# Side-chain chemistry at a nanobody interface with a Hafnia terminase protein

The site on this target, a terminase large subunit domain-containing protein from Hafnia, posed a mixed chemical problem. Its helices and loops placed small and hydrophobic side chains beside long, positively charged ones, so a binder had to cover nonpolar surface without stranding polar groups away from water.

Target sequence: MTQTAQNKKYAAELDQLLPHFFPHQLNWHKAKKHKTRHITASRQIGCDYYFAFEALQNAIATGEDQIFLGGTIAQAQIASPYIFGFVYKAQLEGLLEGFNITRHHPQHLVLPNGAKISFLSPKCRLSSFHGNVYVPNYAWSDNPRNMIAAASSLSMYKGNSRTFYTSVSDQKGAYEAYQRILAHRDVWTDKVDLYQAQNGDSGMLSALSIEEIKHSFTPDQFNMLMMCQWPQESAE

Starting nanobody (VHH) sequence: EVQLVESGGGQVETGGSLRLSCQASGSISSFDIMAWFRQRPGKEREFVATILIEDGSTTYGSSVKGRFTISRDNAKSTVYLQMNSLKPEDTAVYYCYANVFLEESWGQGTQVTVSS

The predicted pose of the binder on its target:
Amino acid sequence: MTQTAQNKKYAAELDQLLPHFFPHQLNWHKAKKHKTRHITASRQIGCDYYFAFEALQNAIATGEDQIFLGGTIAQAQIASPYIFGFVYKAQLEGLLEGFNITRHHPQHLVLPNGAKISFLSPKCRLSSFHGNVYVPNYAWSDNPRNMIAAASSLSMYKGNSRTFYTSVSDQKGAYEAYQRILAHRDVWTDKVDLYQAQNGDSGMLSALSIEEIKHSFTPDQFNMLMMCQWPQESAE
Amino acid sequence: EVQLVESGGGQVETGGSLRLSCQASGSISSFDIMAWFRQRPGKEREFVATILIEDGSTTYGSSVKGRFTISRDNAKSTVYLQMNSLKPEDTAVYYCYANVFLEESWGQGTQVTVSS
Repeated sequence: MTQTAQNKKYAAELDQLLPHFFPHQLNWHKAKKHKTRHITASRQIGCDYYFAFEALQNAIATGEDQIFLGGTIAQAQIASPYIFGFVYKAQLEGLLEGFNITRHHPQHLVLPNGAKISFLSPKCRLSSFHGNVYVPNYAWSDNPRNMIAAASSLSMYKGNSRTFYTSVSDQKGAYEAYQRILAHRDVWTDKVDLYQAQNGDSGMLSALSIEEIKHSFTPDQFNMLMMCQWPQESAE
Repeated sequence: EVQLVESGGGQVETGGSLRLSCQASGSISSFDIMAWFRQRPGKEREFVATILIEDGSTTYGSSVKGRFTISRDNAKSTVYLQMNSLKPEDTAVYYCYANVFLEESWGQGTQVTVSS
């Protein structure tokens, strides 16, 4: 079997895990061909879990490098245990036979087809990295604009994508960055609040009571973090 | 829209050097990224080098790393590409690129020809 045929086989086998995802995650899956995507999301609705799967499947299918770009390396690395988890779950079902990820470095995973999944921050030496970029929680970084610039730099090739996903933040510069990304004419966007994510499906979403979540936050915090409401828009 | 004008292209022998310049119509201190791309005969346009304007950090395509250097002069609103150890496969039209909050601007390109 050629390497291209093996890549296609493994990628198709990962599609068998798609029924475990919630409707909003499947909507993001359908949108992965767009070069630039922006998702405004409630906390606790499985963004990191889903995008870890997508990055793994893309790396396998295409051989292209994937990059998680966080405000810190630790924030980028949140995706790593999910990636290993998907491989493990697939292999328990008799899928991905012979597939093995090498943990080359804490910041890098290497797949059998040579694709690398990297976990970086803007403070890393970026000089030799290119790929499809995932930018978790950019609105919570110290410098949201720099996160966007770094993501753009890492995804300069025509076939590379960049996906920004974040809960709403009151950090300086977060709202401006959000507005500027959404104003870009070629951006695919989605917004998923806690209620929209609360569709019954087993596996990924926490069965947390909305009432328990509401009691954990002030009304303003709940509206920002769980209902995707920017403070700047509410005050107007 | 930002206007970008490339210069410095031409013909050079294998092993030679060229320096490309790109002058922007506005202050580059307000940009996020400046970069060089190239389009080789019969190929798609490809990334060559970037510079992040805020902190000056650079990235390079694998085929040019170690041979090409991107730099800037904020006072002149200019970005440079120093191309050393040129090879025939470096023959291409070289394009200047700028990015401000994901909005892209391109120059018209300058031809570089590397002869055997």

All structures and binding effects were model predictions, and experiments might show otherwise. Residues were numbered sequentially along each chain, not by an antibody convention. Each trial mutated the best design so far, called the reference.

## 1. Asp32→Tyr

The predicted outcome of Asp32→Tyr was a large loss of binding. In CDR1, Asp32 had formed a salt bridge with target Arg145 and rested against target Ala149, whereas the variant could not be placed reliably. Losing the charge, adding a bulky ring, or both may have been responsible.

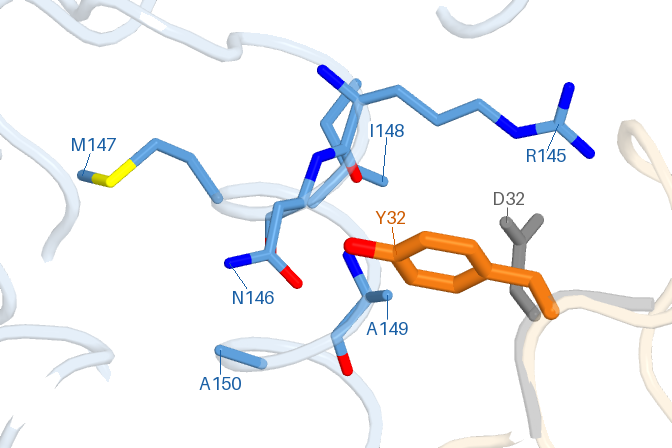
Asp32→Tyr laid onto the reference pose near target Arg145 and Ala149, with the old side chain gray, the new one orange and target residues blue. These views use one predicted model apiece and draw its polar contacts as dashes; the text goes by what most predictions agree on, which may be fewer bonds.

## 2. Phe101→Tyr

The Phe101→Tyr variant's affinity was estimated to be higher, and it became the reference. This CDR3 ring kept its contacts with target Arg145, Ala177 and Arg180 and added Ile148. Tyrosine probably suited the site by preserving a flat face for packing while offering a polar edge among the arginines.

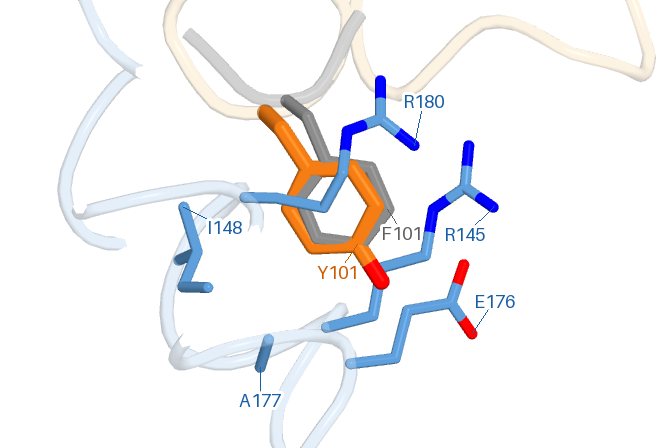
Phe101→Tyr with target Arg145, Ile148, Ala177 and Arg180.

## 3. Val100→Leu

According to the prediction, Val100→Leu made the binder worse at holding the target. Both side chains at this CDR3 position only grazed target Arg145 and Arg180, so the contacts did not explain the loss.

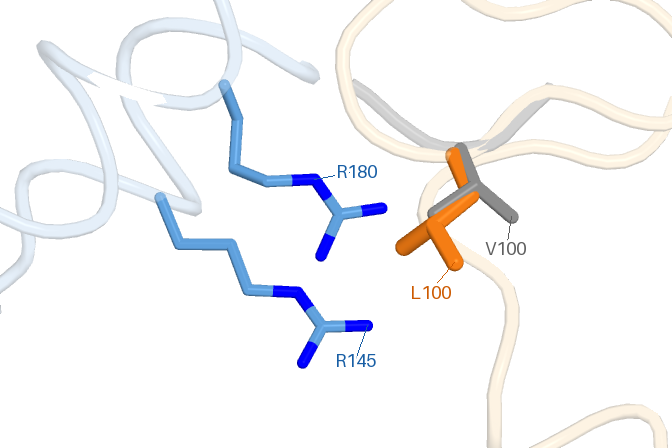
Val100→Leu with target Arg145 and Arg180.

## 4. Leu52→Ile

Leu52→Ile counted as a winner for predicted binding and was carried forward. In CDR2, leucine had touched target Ala149, while isoleucine also reached Ala150 and Ser153, although binder Glu54 lost its packing against target Asn146. Branching nearer the backbone may have fitted the small side chains of this helix more closely.

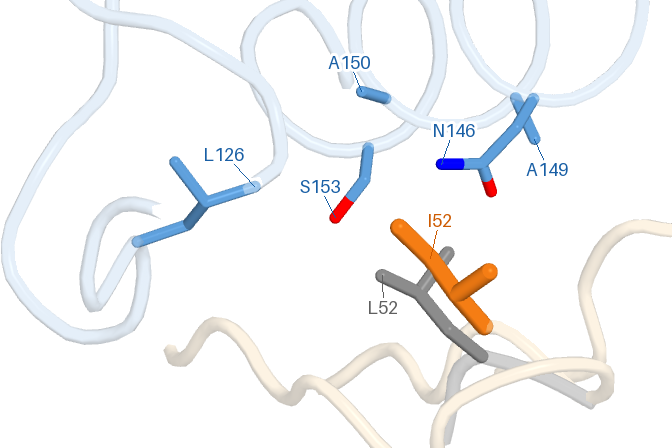
Leu52→Ile with target Ala149, Ala150 and Ser153.

## 5. Tyr101→Leu

The computed result of Tyr101→Leu was a severe loss of binding. The CDR3 tyrosine had lain against target Arg145, Ile148, Ala177 and Arg180, and no dependable binding arrangement emerged with leucine. Hydrophobicity alone apparently could not substitute for the ring.

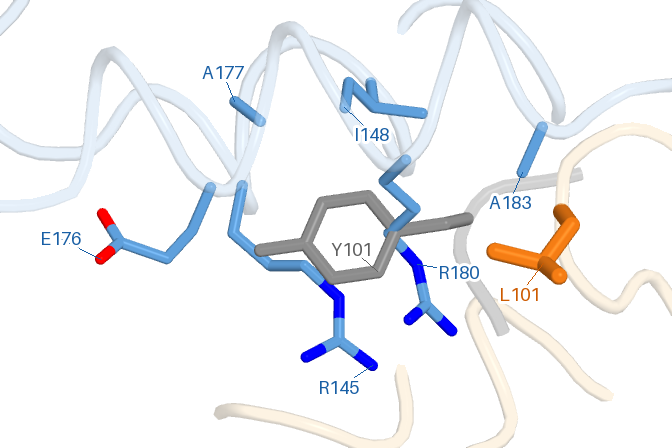
Tyr101→Leu with target Arg145, Ile148, Ala177 and Arg180.

## 6. Asp32→Val

The Asp32→Val variant's affinity was estimated to be far below that of the reference. Aspartate had packed against target Arg145 and paired with its charge, while the variant's position on the target was uncertain. Since compact valine and bulky tyrosine both fared badly, the missing carboxylate was a likelier cause than size.

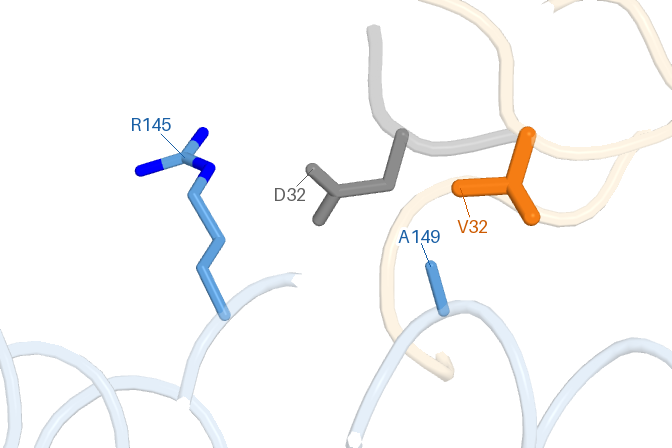
Asp32→Val with target Arg145 and Ala149.

## 7. Ile52→Pro/Asn99→Asp

In the prediction, Ile52→Pro/Asn99→Asp left the binder much worse at holding the target. Ile52 had covered target Ala149, Ala150 and Ser153, and Asn99 in CDR3 had hydrogen-bonded to target Ser152. The variant gave no reliable complex. Proline may have distorted CDR2, but its effect could not be separated from that of the new charge.

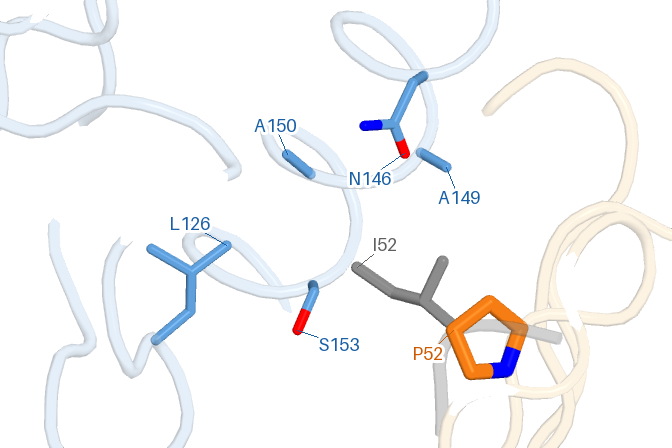
Ile52→Pro with target Ala149, Ala150 and Ser153.

## 8. Thr50→Trp

Thr50→Trp lost heavily in predicted binding. This CDR2 threonine had hydrogen-bonded to target Ser153 and sat against target Met156, and the variant lacked a well-defined binding mode. Tryptophan removed the hydroxyl and was probably too large for the space beside the helix.

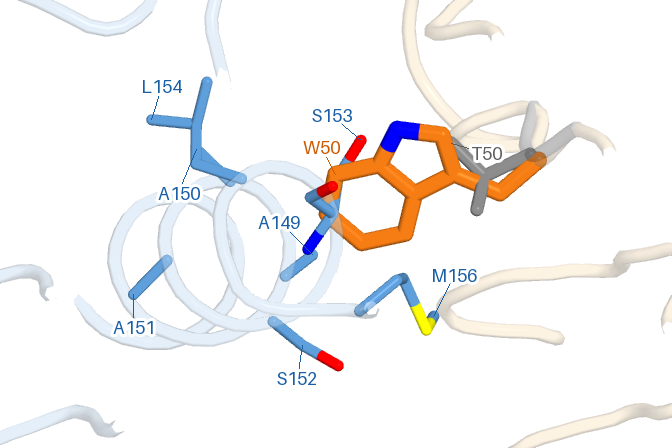
Thr50→Trp laid onto the reference pose near target Ser152, Ser153 and Met156.

## 9. Thr59→Glu/Leu102→Ile

The modelled outcome of Thr59→Glu/Leu102→Ile was a large drop in binding. Thr59 in CDR2 had touched target Leu126 and Ser153, hydrogen-bonding to the latter's backbone. Leu102 in CDR3 had met target Ile148 and His184, with its own backbone hydrogen-bonded to the histidine. The variant could not be positioned with confidence, and either the added charge or the shifted branch might have spoiled the fit.

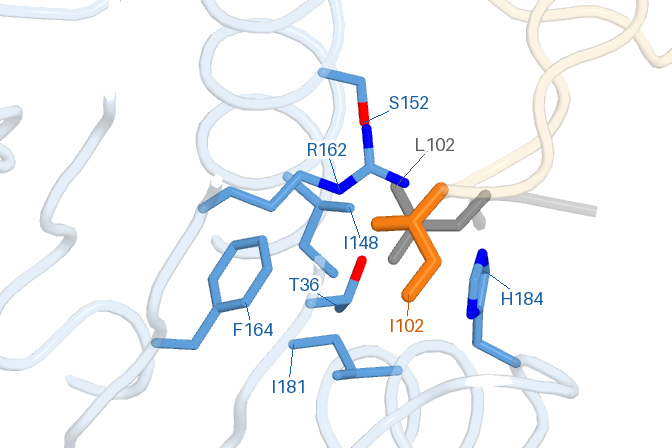
Leu102→Ile with target Ile148, Phe164, Ile181 and His184.

## 10. Thr58→Ile

The Thr58→Ile variant's estimated affinity was close to that of the reference, which was retained. A hydrogen bond between the backbones of this CDR2 residue and target Ser127 gave way to faint contact with target Leu126 and Ser127, and binder Thr59 lost its packing against Leu126. These loop contacts seemed to tolerate some rearrangement.

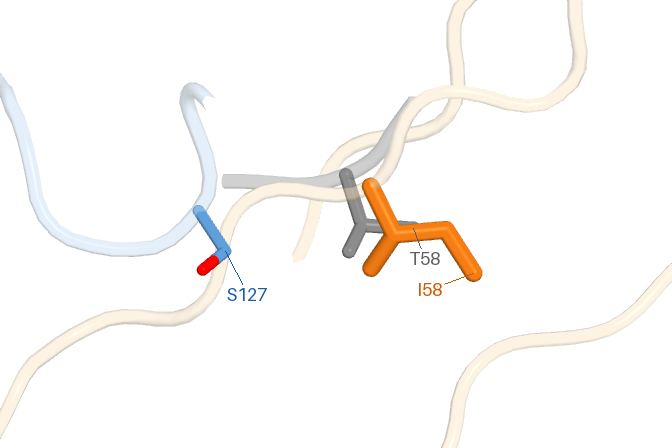
Thr58→Ile with target Ser127.

## 11. Glu103→Met

According to the prediction, Glu103→Met greatly weakened the binder's hold. In CDR3, glutamate had leaned on target His184, whereas methionine made no lasting target contact. The hydrogen bond from binder Asn99 to target Ser152 also disappeared, suggesting a disturbance that spread along the loop.

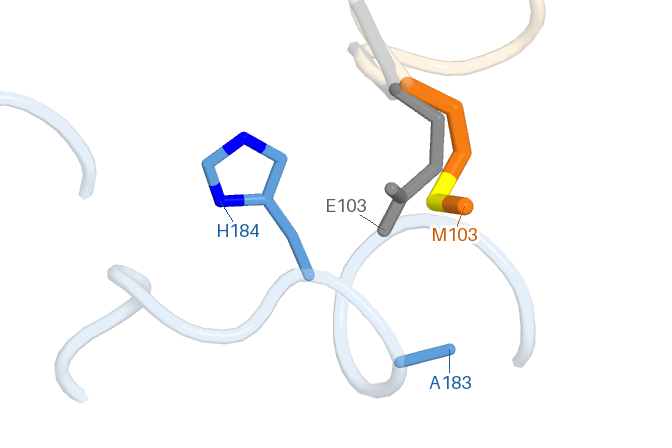
Glu103→Met with target Ala183 and His184.

## 12. Ser30→Asp

Ser30→Asp was about neutral for predicted binding and was not kept. This CDR1 position hydrogen-bonded to target Arg145 through its backbone both before and after, which may explain why the side chain mattered little. Binder Glu103 lost its contact with target His184, so that contact alone probably did not account for trial 11.

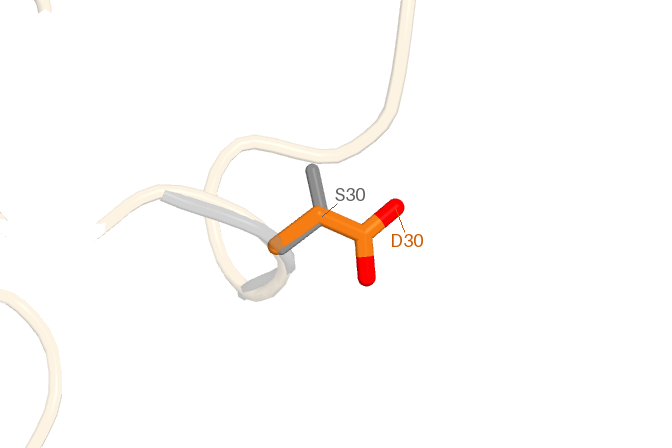
Ser30→Asp, with no target residue near enough to be drawn.

## 13. Tyr97→Phe/Asn99→Asp

The predicted outcome of Tyr97→Phe/Asn99→Asp was a loss of binding. Both CDR3 positions kept their partners, with Phe97 against target Met156 and Asp99 hydrogen-bonded to target Ser152. The contacts thus offered no explanation, and neither mutation was tested alone.

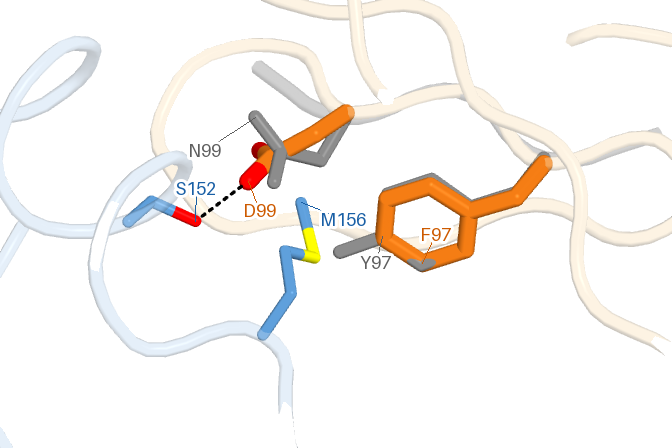
Tyr97→Phe/Asn99→Asp with target Ser152 and Met156.

## 14. Ser29→Leu/Asn99→Glu

The Ser29→Leu/Asn99→Glu variant's affinity was estimated to be far higher, and it became the reference. Position 29 in CDR1 had no persistent target contact before or after. Glu99 kept the hydrogen bond to target Ser152, while binder Glu44 lost its packing against target Lys158. Glutamate's longer reach may have improved the bond's geometry, or leucine may have shaped CDR1, but the contacts did not establish either.

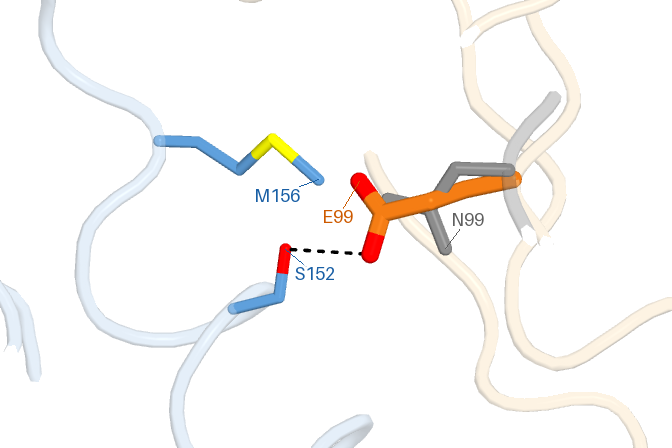
Asn99→Glu with target Ser152 and Met156.

## 15. Tyr101→Thr

As modelled, Tyr101→Thr made the binder worse at holding the target. Threonine still touched target Ile148 and Arg180 but no longer reached Arg145, Glu176 or Ala177. Binder Glu44 regained its packing against target Lys158, which apparently could not offset losing the ring's broad coverage.

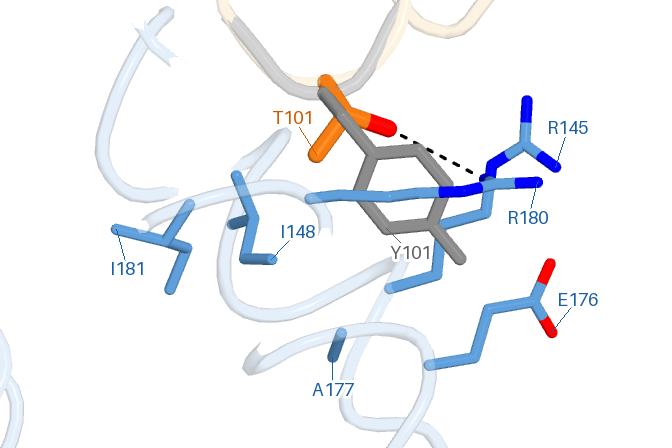
Tyr101→Thr with target Arg145, Ile148, Glu176, Ala177 and Arg180.

## The final design and the target's preferences

The best design came from trial 14 and carried Ser29→Leu/Leu52→Ile/Asn99→Glu/Phe101→Tyr. Its interface was modelled with confidence, and its predicted binding was far better than that of the starting nanobody.

Final sequence: EVQLVESGGGQVETGGSLRLSCQASGSILSFDIMAWFRQRPGKEREFVATIIIEDGSTTYGSSVKGRFTISRDNAKSTVYLQMNSLKPEDTAVYYCYAEVYLEESWGQGTQVTVSS

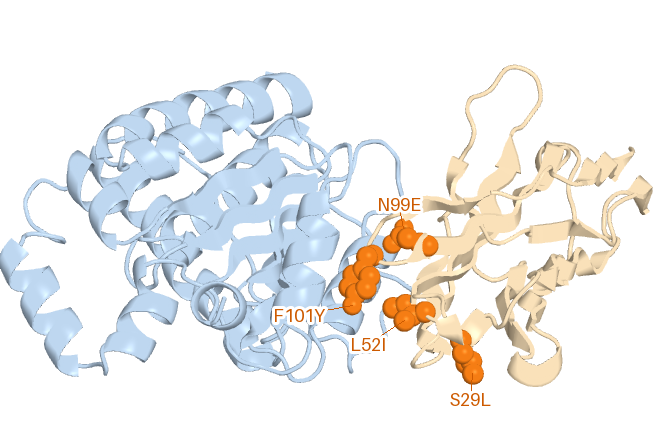
The final complex, with the target pale blue, the binder pale orange and side chains that differ from the start as orange spheres.

The predictions favored a binder with aspartate at 32 to pair with target Arg145, tyrosine at 101 to span the patch around target Ile148 and Arg180, and isoleucine at 52 against the small residues of the helix. They also favored a small polar threonine at 50, glutamate at 103, and Glu99 together with Leu29, though only as a pair. Binder Ile33, Phe37, Phe47 and Tyr97 surrounded target Met156, and binder Leu102 met target Ile148, Phe164, Ile181 and His184, but no trial isolated these largely nonpolar contributions.

The predictions disfavored removing the charge at binder position 32, replacing the ring at 101, and introducing tryptophan at 50, leucine at 100 or methionine at 103. They also went against Thr59→Glu/Leu102→Ile and both combinations containing Asp99.